Q: An isoleucine lies among charged side chains on a helical face of the target, a winged helix-turn-helix transcriptional regulator from Bacillota. The binder is a nanobody, numbered sequentially rather than by an antibody scheme.

Target sequence, possibly one domain of the protein: MNCQTNLKLPLKELSHNGVMNKAKTLDEKLLDLLKEDGNQSAAGLAEIVGSSQRTVQRALRRLMDEGKIEHVGSNRFGHYVIK

Starting nanobody: DVQLVESGGGLVQAGGSLRVSCAASGRTSSIITMGWFRQAPGKEREFVAAINVYNDNTYYADSVKGRFTISRDSAKNTVYLQMNSLKPEDTAVYYCAAARNFRKSGLDRPDFYDYWGQGTQVTVSS

Structure prediction before any mutation:
Amino acid sequence: MNCQTNLKLPLKELSHNGVMNKAKTLDEKLLDLLKEDGNQSAAGLAEIVGSSQRTVQRALRRLMDEGKIEHVGSNRFGHYVIK
Amino acid sequence: DVQLVESGGGLVQAGGSLRVSCAASGRTSSIITMGWFRQAPGKEREFVAAINVYNDNTYYADSVKGRFTISRDSAKNTVYLQMNSLKPEDTAVYYCAAARNFRKSGLDRPDFYDYWGQGTQVTVSS
């Protein structure tokens, strides 16, 4: 309770039950997918999650800026790893 | 790895309803697409329905649209096929399938799917 939503919120949303916490954000979906296979393109990830490629590219950039993933190797032949 | 086990098949009268289930176990975090195929005697395996587990979008063969509904329970790693208004031509072995990817244009192809169950028989009598 303490970290995610309380305040709340009263939330309505809190809803949770875990309803608010059950739905994964785009960033969480991308992390899960990259944990299973880091050799995925933004276009491929976009098709899986049902978002535009641009939206996924922005999310991948954000995750890298936040230090949660890293792109390893060359731009053409690299892959993502979870930090 | 991933195992798929179907259940709920049986004998039902034409016009009736039946729900089949597919429970996934093992490394289920790798699954992105789940679906149902069916195979009648002497015929090729045909696509019935699929669901994308990341966005819950559903897809159906034309022959079952409006009569069949695919759904899923993520807490149980289970997918369901609710079959209403059943016809004798729906008689088949129903197979659950799962894939480690999603491509809309590939959903109706058996070679897109990485894992298969052993099937459950559905028989619709006149």

How do they meet?

A: The structures and all effects on binding come from a model, with nothing measured. That isoleucine is the target's Ile48. The nanobody's Ile32, in CDR1, rests against it and the target's Leu33, while Ser29 hydrogen-bonds to the target's Glu36. In CDR2, Asn52 hydrogen-bonds to the Ile48 backbone, and Tyr54 lies against the target's Lys29, Leu33 and Ile48, with a backbone hydrogen bond to Lys29. In CDR3, Phe102 covers the target's Glu47 and Ile48, and Lys104 makes a backbone hydrogen bond with Glu47.

Q: Each mutant is built on the current lead and compared with it. What do S29N, Y54M and F102H do to the starting nanobody?

A: They are predicted to diminish binding sharply. The model cannot place the mutant reliably. The changes replace Ser29's hydrogen-bonding hydroxyl and the aromatic rings flanking the target's Ile48, so the blame cannot be divided.

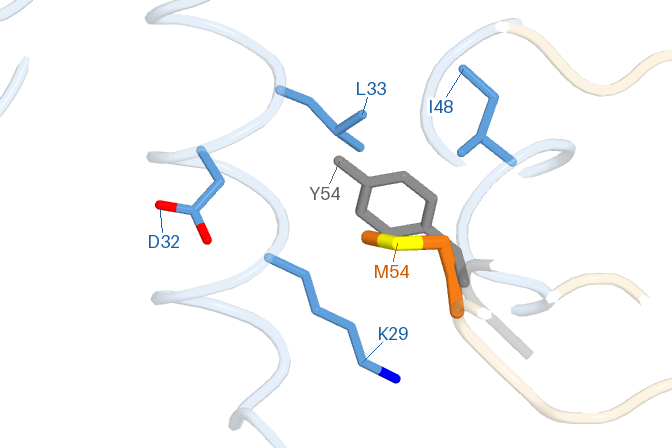
Y54M beside target Lys29, Asp32, Leu33 and Ile48, with the old side chain gray, the new one orange and target residues blue. Only one of the repeated predictions is pictured each time, with dashes for its possible hydrogen bonds; a bond that most other predictions lack is treated as absent in the text.

Q: What about S29Y, N52L and F102Y?

A: A large predicted loss, with no dependable pose. Tyrosine is far bulkier than the serine facing the target's Glu36, leucine lacks Asn52's hydrogen-bonding amide, and position 102 gains a hydroxyl. Any of these could matter.

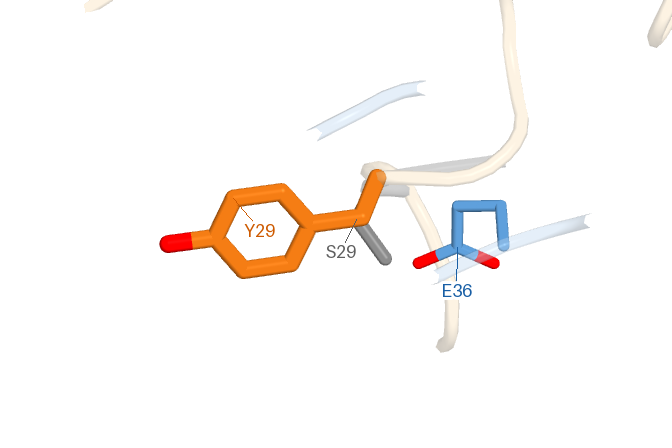
S29Y near target Glu36, laid onto the earlier pose.

Q: And N52F by itself?

A: Predicted affinity falls steeply, and the pose becomes uncertain. A phenyl ring cannot reproduce the hydrogen bond to the target's Ile48 backbone, and it may also crowd the spot.

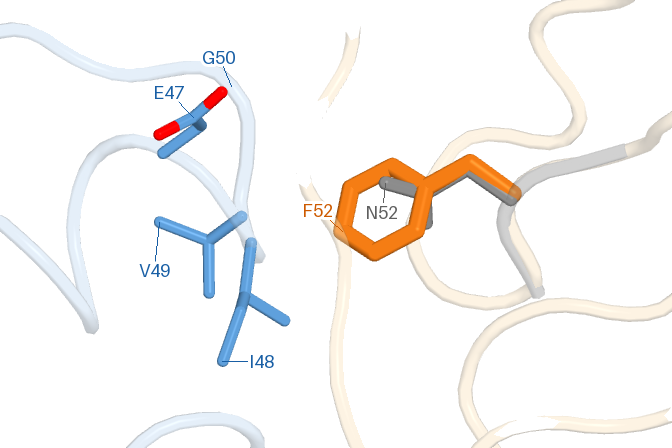
N52F near target Glu47, Ile48, Val49 and Gly50, laid onto the earlier pose.

Q: How does N52D compare?

A: It comes out far behind the current lead in the prediction, again without a trustworthy pose. Aspartate has nearly asparagine's shape, so bulk is an unlikely explanation. Asn52 probably donates its hydrogen bond to a target carbonyl, which a carboxylate cannot do, and the target's Glu47 may repel the added charge.

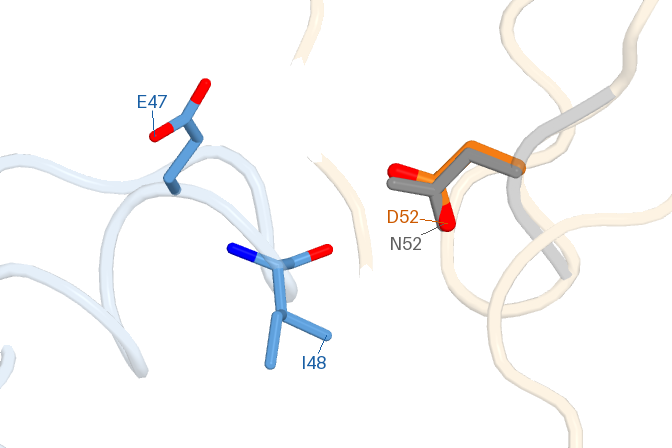
N52D near target Glu47 and Ile48, laid onto the earlier pose.

Q: In CDR1, what follows from S29L, S30R and I32T?

A: This mutant is expected to be a much weaker binder. Arg30 turns a faint contact with the target's Glu36 into a salt bridge, but Leu29 gives up serine's hydrogen bond and only grazes the target. The smaller, more polar Thr32 keeps the target's Ile48 and loses Leu33. The pose shifts, and Phe102 loses its hold on Ile48. The new charge pair apparently cannot make up for all this.

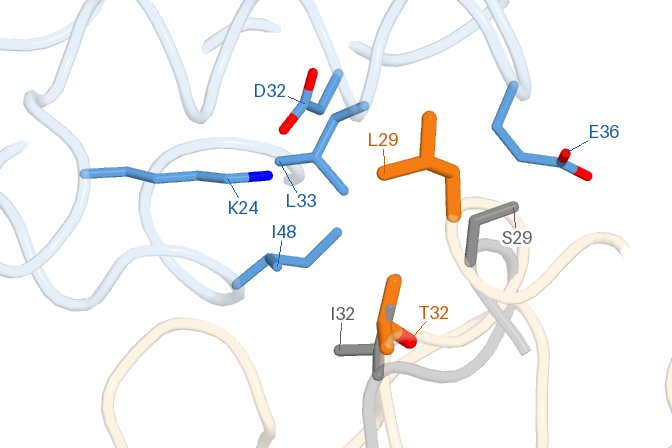
S29L and I32T with target Lys24, Asp32, Leu33, Glu36 and Ile48.

Q: What happens with S30K, N52R and N55L?

A: Predicted affinity drops a long way, and no convincing pose emerges. The nanobody's Ser30 and Asn55 only skim the target, so losing Asn52's backbone-binding amide is the likeliest cause, though it is not isolated here.

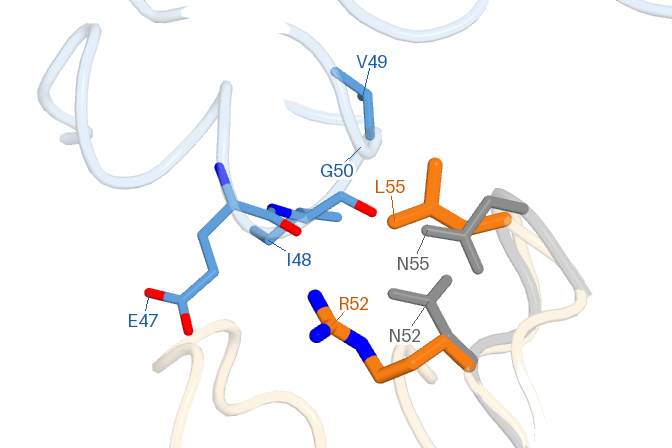
N55L and N52R near target Glu47, Ile48, Val49 and Gly50, laid onto the earlier pose.

Q: And N55S, in CDR2?

A: It is predicted to boost binding, and this mutant becomes the current lead. Serine brushes the target's Ile48, Val49 and Gly50 just as asparagine does, while the pose shifts. A smaller side chain may let the loop settle better, but the contacts show no clear cause.

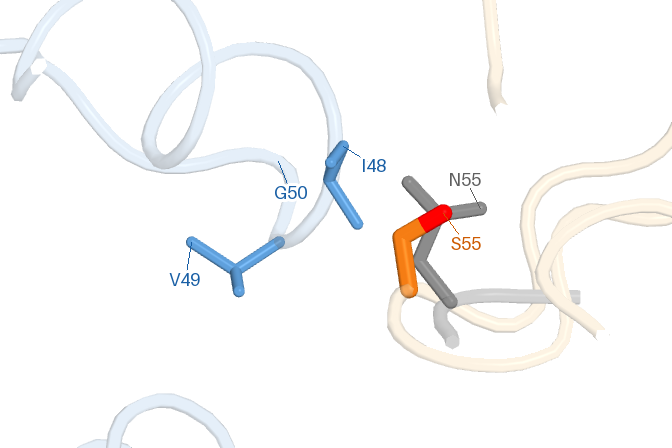
N55S beside target Ile48, Val49 and Gly50.

Q: What does F102G do in CDR3?

A: It gives a predicted loss. The phenylalanine ring lies against the target's Glu47 and Ile48, whereas glycine hardly reaches them. The ring probably contributes by burying nonpolar surface, and glycine may also loosen the loop.

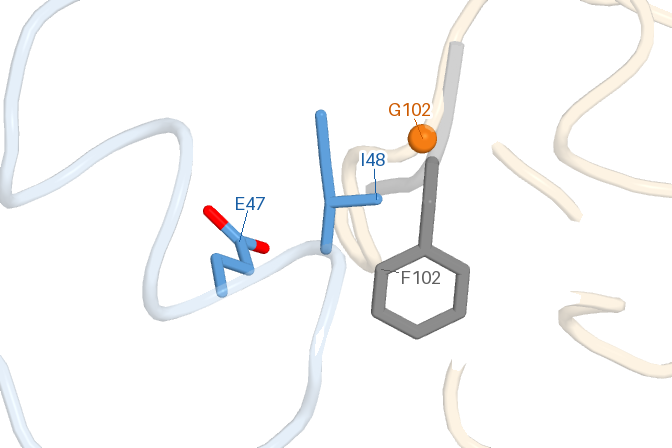
F102G beside target Glu47 and Ile48.

Q: How about S30I, K104E and G106D?

A: Predicted binding is about the same, so the current lead stays. Ile30 touches the target's Glu36 as lightly as serine, Asp106 makes no lasting contact, and Phe102 slips from the target's Ile48. Glu104 keeps the hydrogen bond with the target's Glu47 despite the charge reversal, which makes sense for a bond made through backbone.

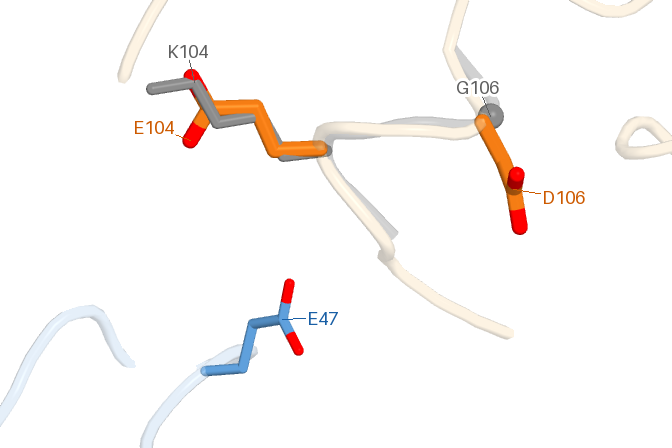
K104E and G106D with target Glu47.

Q: What comes of V53F, K104R and D108P?

A: The mutant comes out ahead in the prediction, and all these changes join N55S in the current lead. Arg104 retains the backbone hydrogen bond with the target's Glu47, while positions 53 and 108 have no steady target contact before or after. Proline might stiffen CDR3, and removing an aspartate might suit this acidic face, but the contacts neither explain the gain nor single out a change.

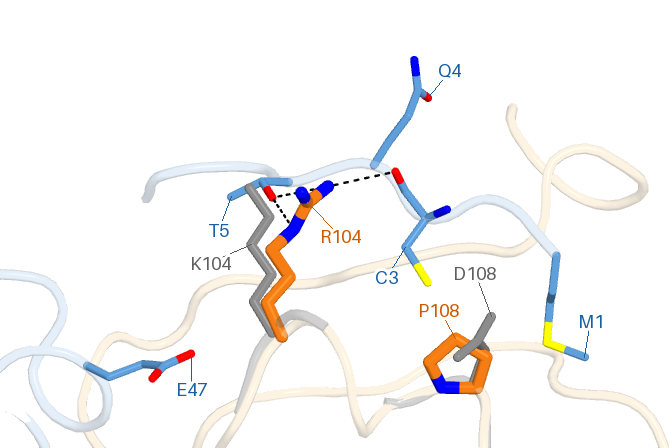
K104R and D108P with target Glu47 and the N-terminal Met1, Cys3, Gln4 and Thr5, the old binder laid onto the new pose.

Q: And S30H, Y59N and P108W?

A: Predicted affinity is essentially level, and the changes are not kept. His30 sits more firmly against the target's Glu36 than serine, but the pose shifts and the nanobody's Arg27 loses the salt bridge it makes with Glu36 in the current lead. Those effects may cancel. Positions 59 and 108 remain without stable target contacts.

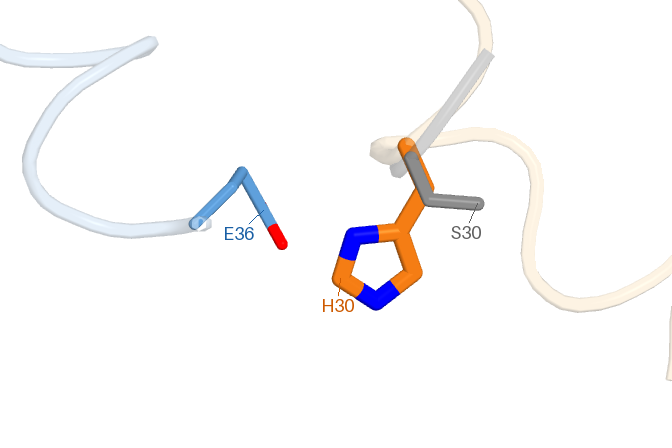
S30H beside target Glu36.

Q: What is the result of N52M with Y54L?

A: A heavy predicted loss, with the pose unresolved. Methionine cannot supply Asn52's bond to the target's Ile48 backbone, and leucine lacks the broad ring that Tyr54 lays across the target's Lys29, Leu33 and Ile48. Hydrophobic character alone seems insufficient for this pair of positions.

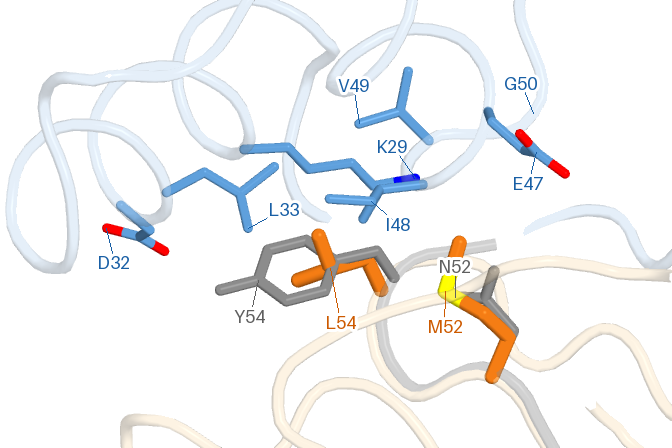
Y54L and N52M near target Lys29, Leu33, Glu47 and Ile48, laid onto the earlier pose.

Q: What about N52S alone?

A: It is expected to be a far weaker binder. Serine makes only glancing contact with the target's Ile48, and the hydrogen bond is gone. A hydroxyl can donate such a bond, but this one is probably too short to reach. Together with the phenylalanine and aspartate mutants, this suggests the position needs both asparagine's length and its donor group.

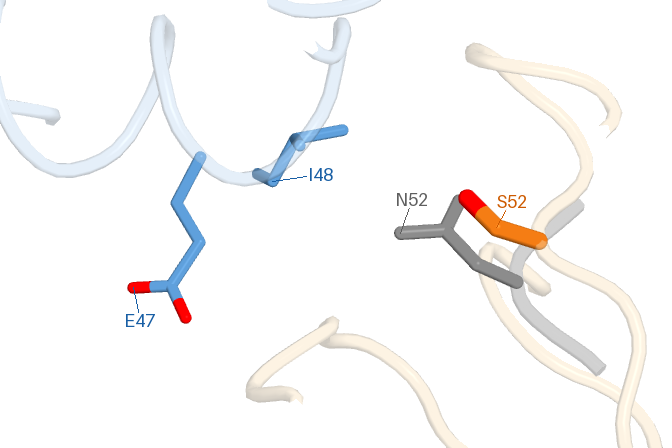
N52S beside target Glu47 and Ile48.

Q: How do G106Q and Y113W fare in CDR3?

A: Predicted affinity rises, and both are carried into the current lead. Neither position holds a contact with the target, before or after, though the pose moves. An indirect effect on loop shape is possible, but the contacts leave the gain unexplained.

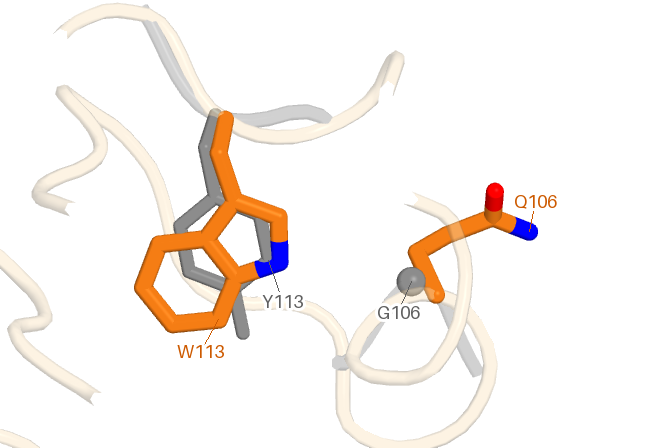
G106Q and Y113W, the old binder laid onto the new pose, with no target residue close enough to draw.

Q: And Y54N, D56N and F102S?

A: They are predicted to diminish binding greatly, and the model finds no reliable placement. Asp56 has no steady target contact to lose. The likelier cause is that small polar side chains replace both rings around the target's Ile48.

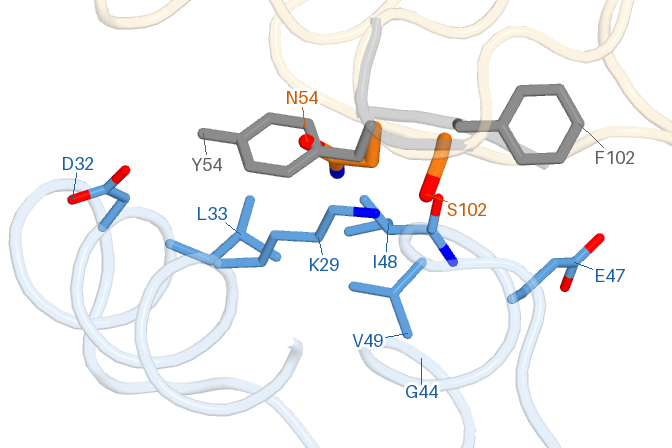
F102S and Y54N near target Lys29, Leu33, Glu47 and Ile48, laid onto the earlier pose.

Q: What does Y54H do on its own?

A: It comes out far behind in the prediction. Histidine keeps the backbone hydrogen bond to the target's Lys29 and still meets Leu33 and Ile48, but it no longer nestles against Lys29, and the pose shifts. Tyrosine's larger, less polar ring probably covers the lysine's hydrocarbon stem and the neighbouring patch better.

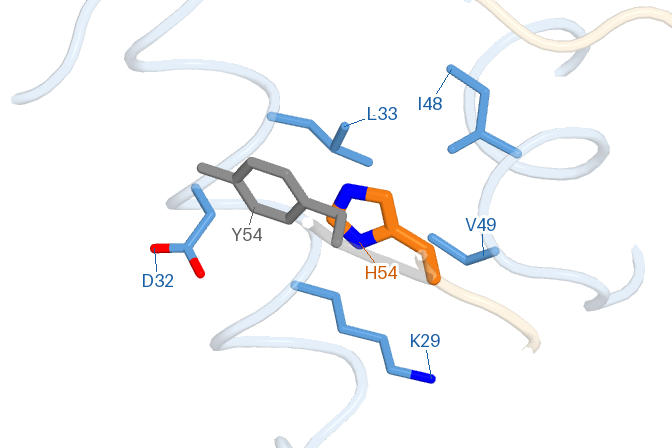
Y54H beside target Lys29, Asp32, Leu33, Ile48 and Val49.

Q: What about R27T, S29L and D56Y?

A: Predicted affinity falls. Thr27 loses arginine's salt bridge to the target's Glu36, and Leu29 trades serine's hydrogen bond for a faint touch. Position 56 still makes no steady contact. Leaving that carboxylate without its polar partners is the probable cost, though their separate shares are unknown.

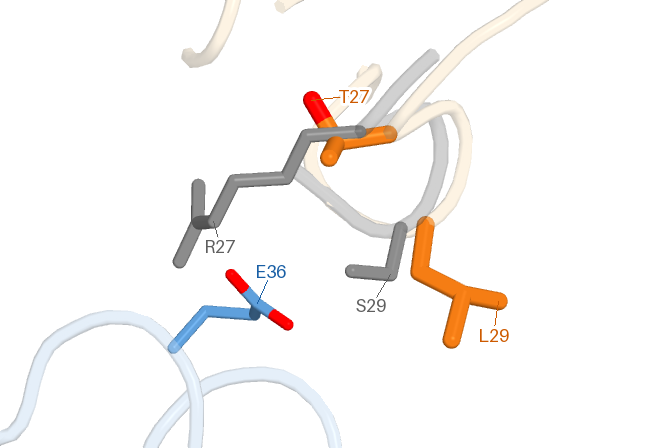
S29L and R27T near target Glu36.

Q: And Y54H together with S55N and R104I?

A: The combination gives a large predicted loss. The pose shifts, and His54 again loses the snug fit against the target's Lys29. Asn55 adds only a light touch on Lys29, reversing an earlier favorable change, while Ile104 preserves the backbone bond with the target's Glu47. Y54H alone could account for a loss this large.

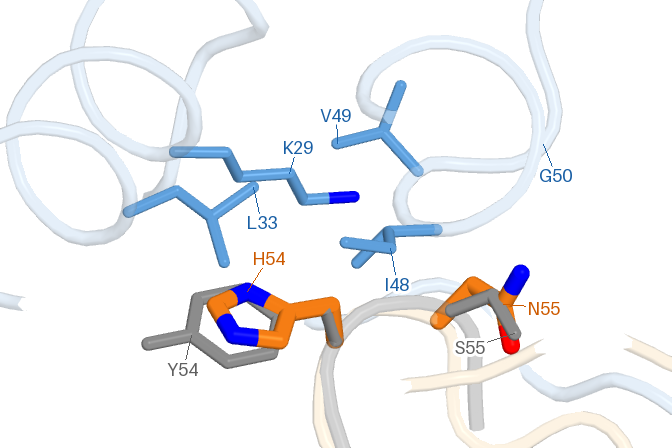
Y54H and S55N with target Lys29, Leu33, Ile48, Val49 and Gly50, the old binder laid onto the new pose.

Q: Which design is best overall?

A: The one carrying V53F, N55S, K104R, G106Q, D108P and Y113W. It is expected to be a much stronger binder than the start, and its interface is modelled with confidence.

Final nanobody: DVQLVESGGGLVQAGGSLRVSCAASGRTSSIITMGWFRQAPGKEREFVAAINFYSDNTYYADSVKGRFTISRDSAKNTVYLQMNSLKPEDTAVYYCAAARNFRRSQLPRPDFWDYWGQGTQVTVSS

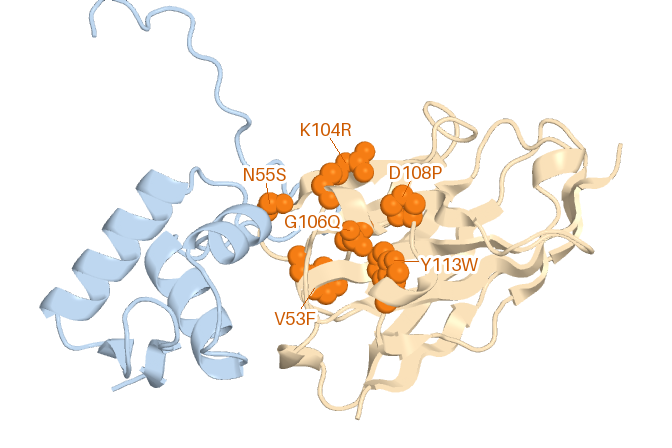
The final complex, with the target pale blue, the binder pale orange and side chains that differ from the start as orange spheres.

Q: What does this target want from a binder?

A: The predictions favor nonpolar cover around the target's Ile48 and Leu33, with well-placed polar bonds beside it. On the nanobody, that means asparagine at 52 for the Ile48 backbone, tyrosine at 54 across Lys29, Leu33 and Ile48, and phenylalanine at 102 over Glu47 and Ile48. Ile32 completes the nonpolar cover, and Arg27 and Ser29 pair with the target's Glu36, although these are only changed in combinations. Position 104 keeps its backbone bond with basic, acidic or nonpolar side chains, and serine is preferred to asparagine at 55.

The predictions disfavor replacing Asn52, shrinking the rings at 54 or 102, and stripping Glu36 of its partners. The predicted gains come from changes at the edge of the interface or away from it, with the central side chains left intact.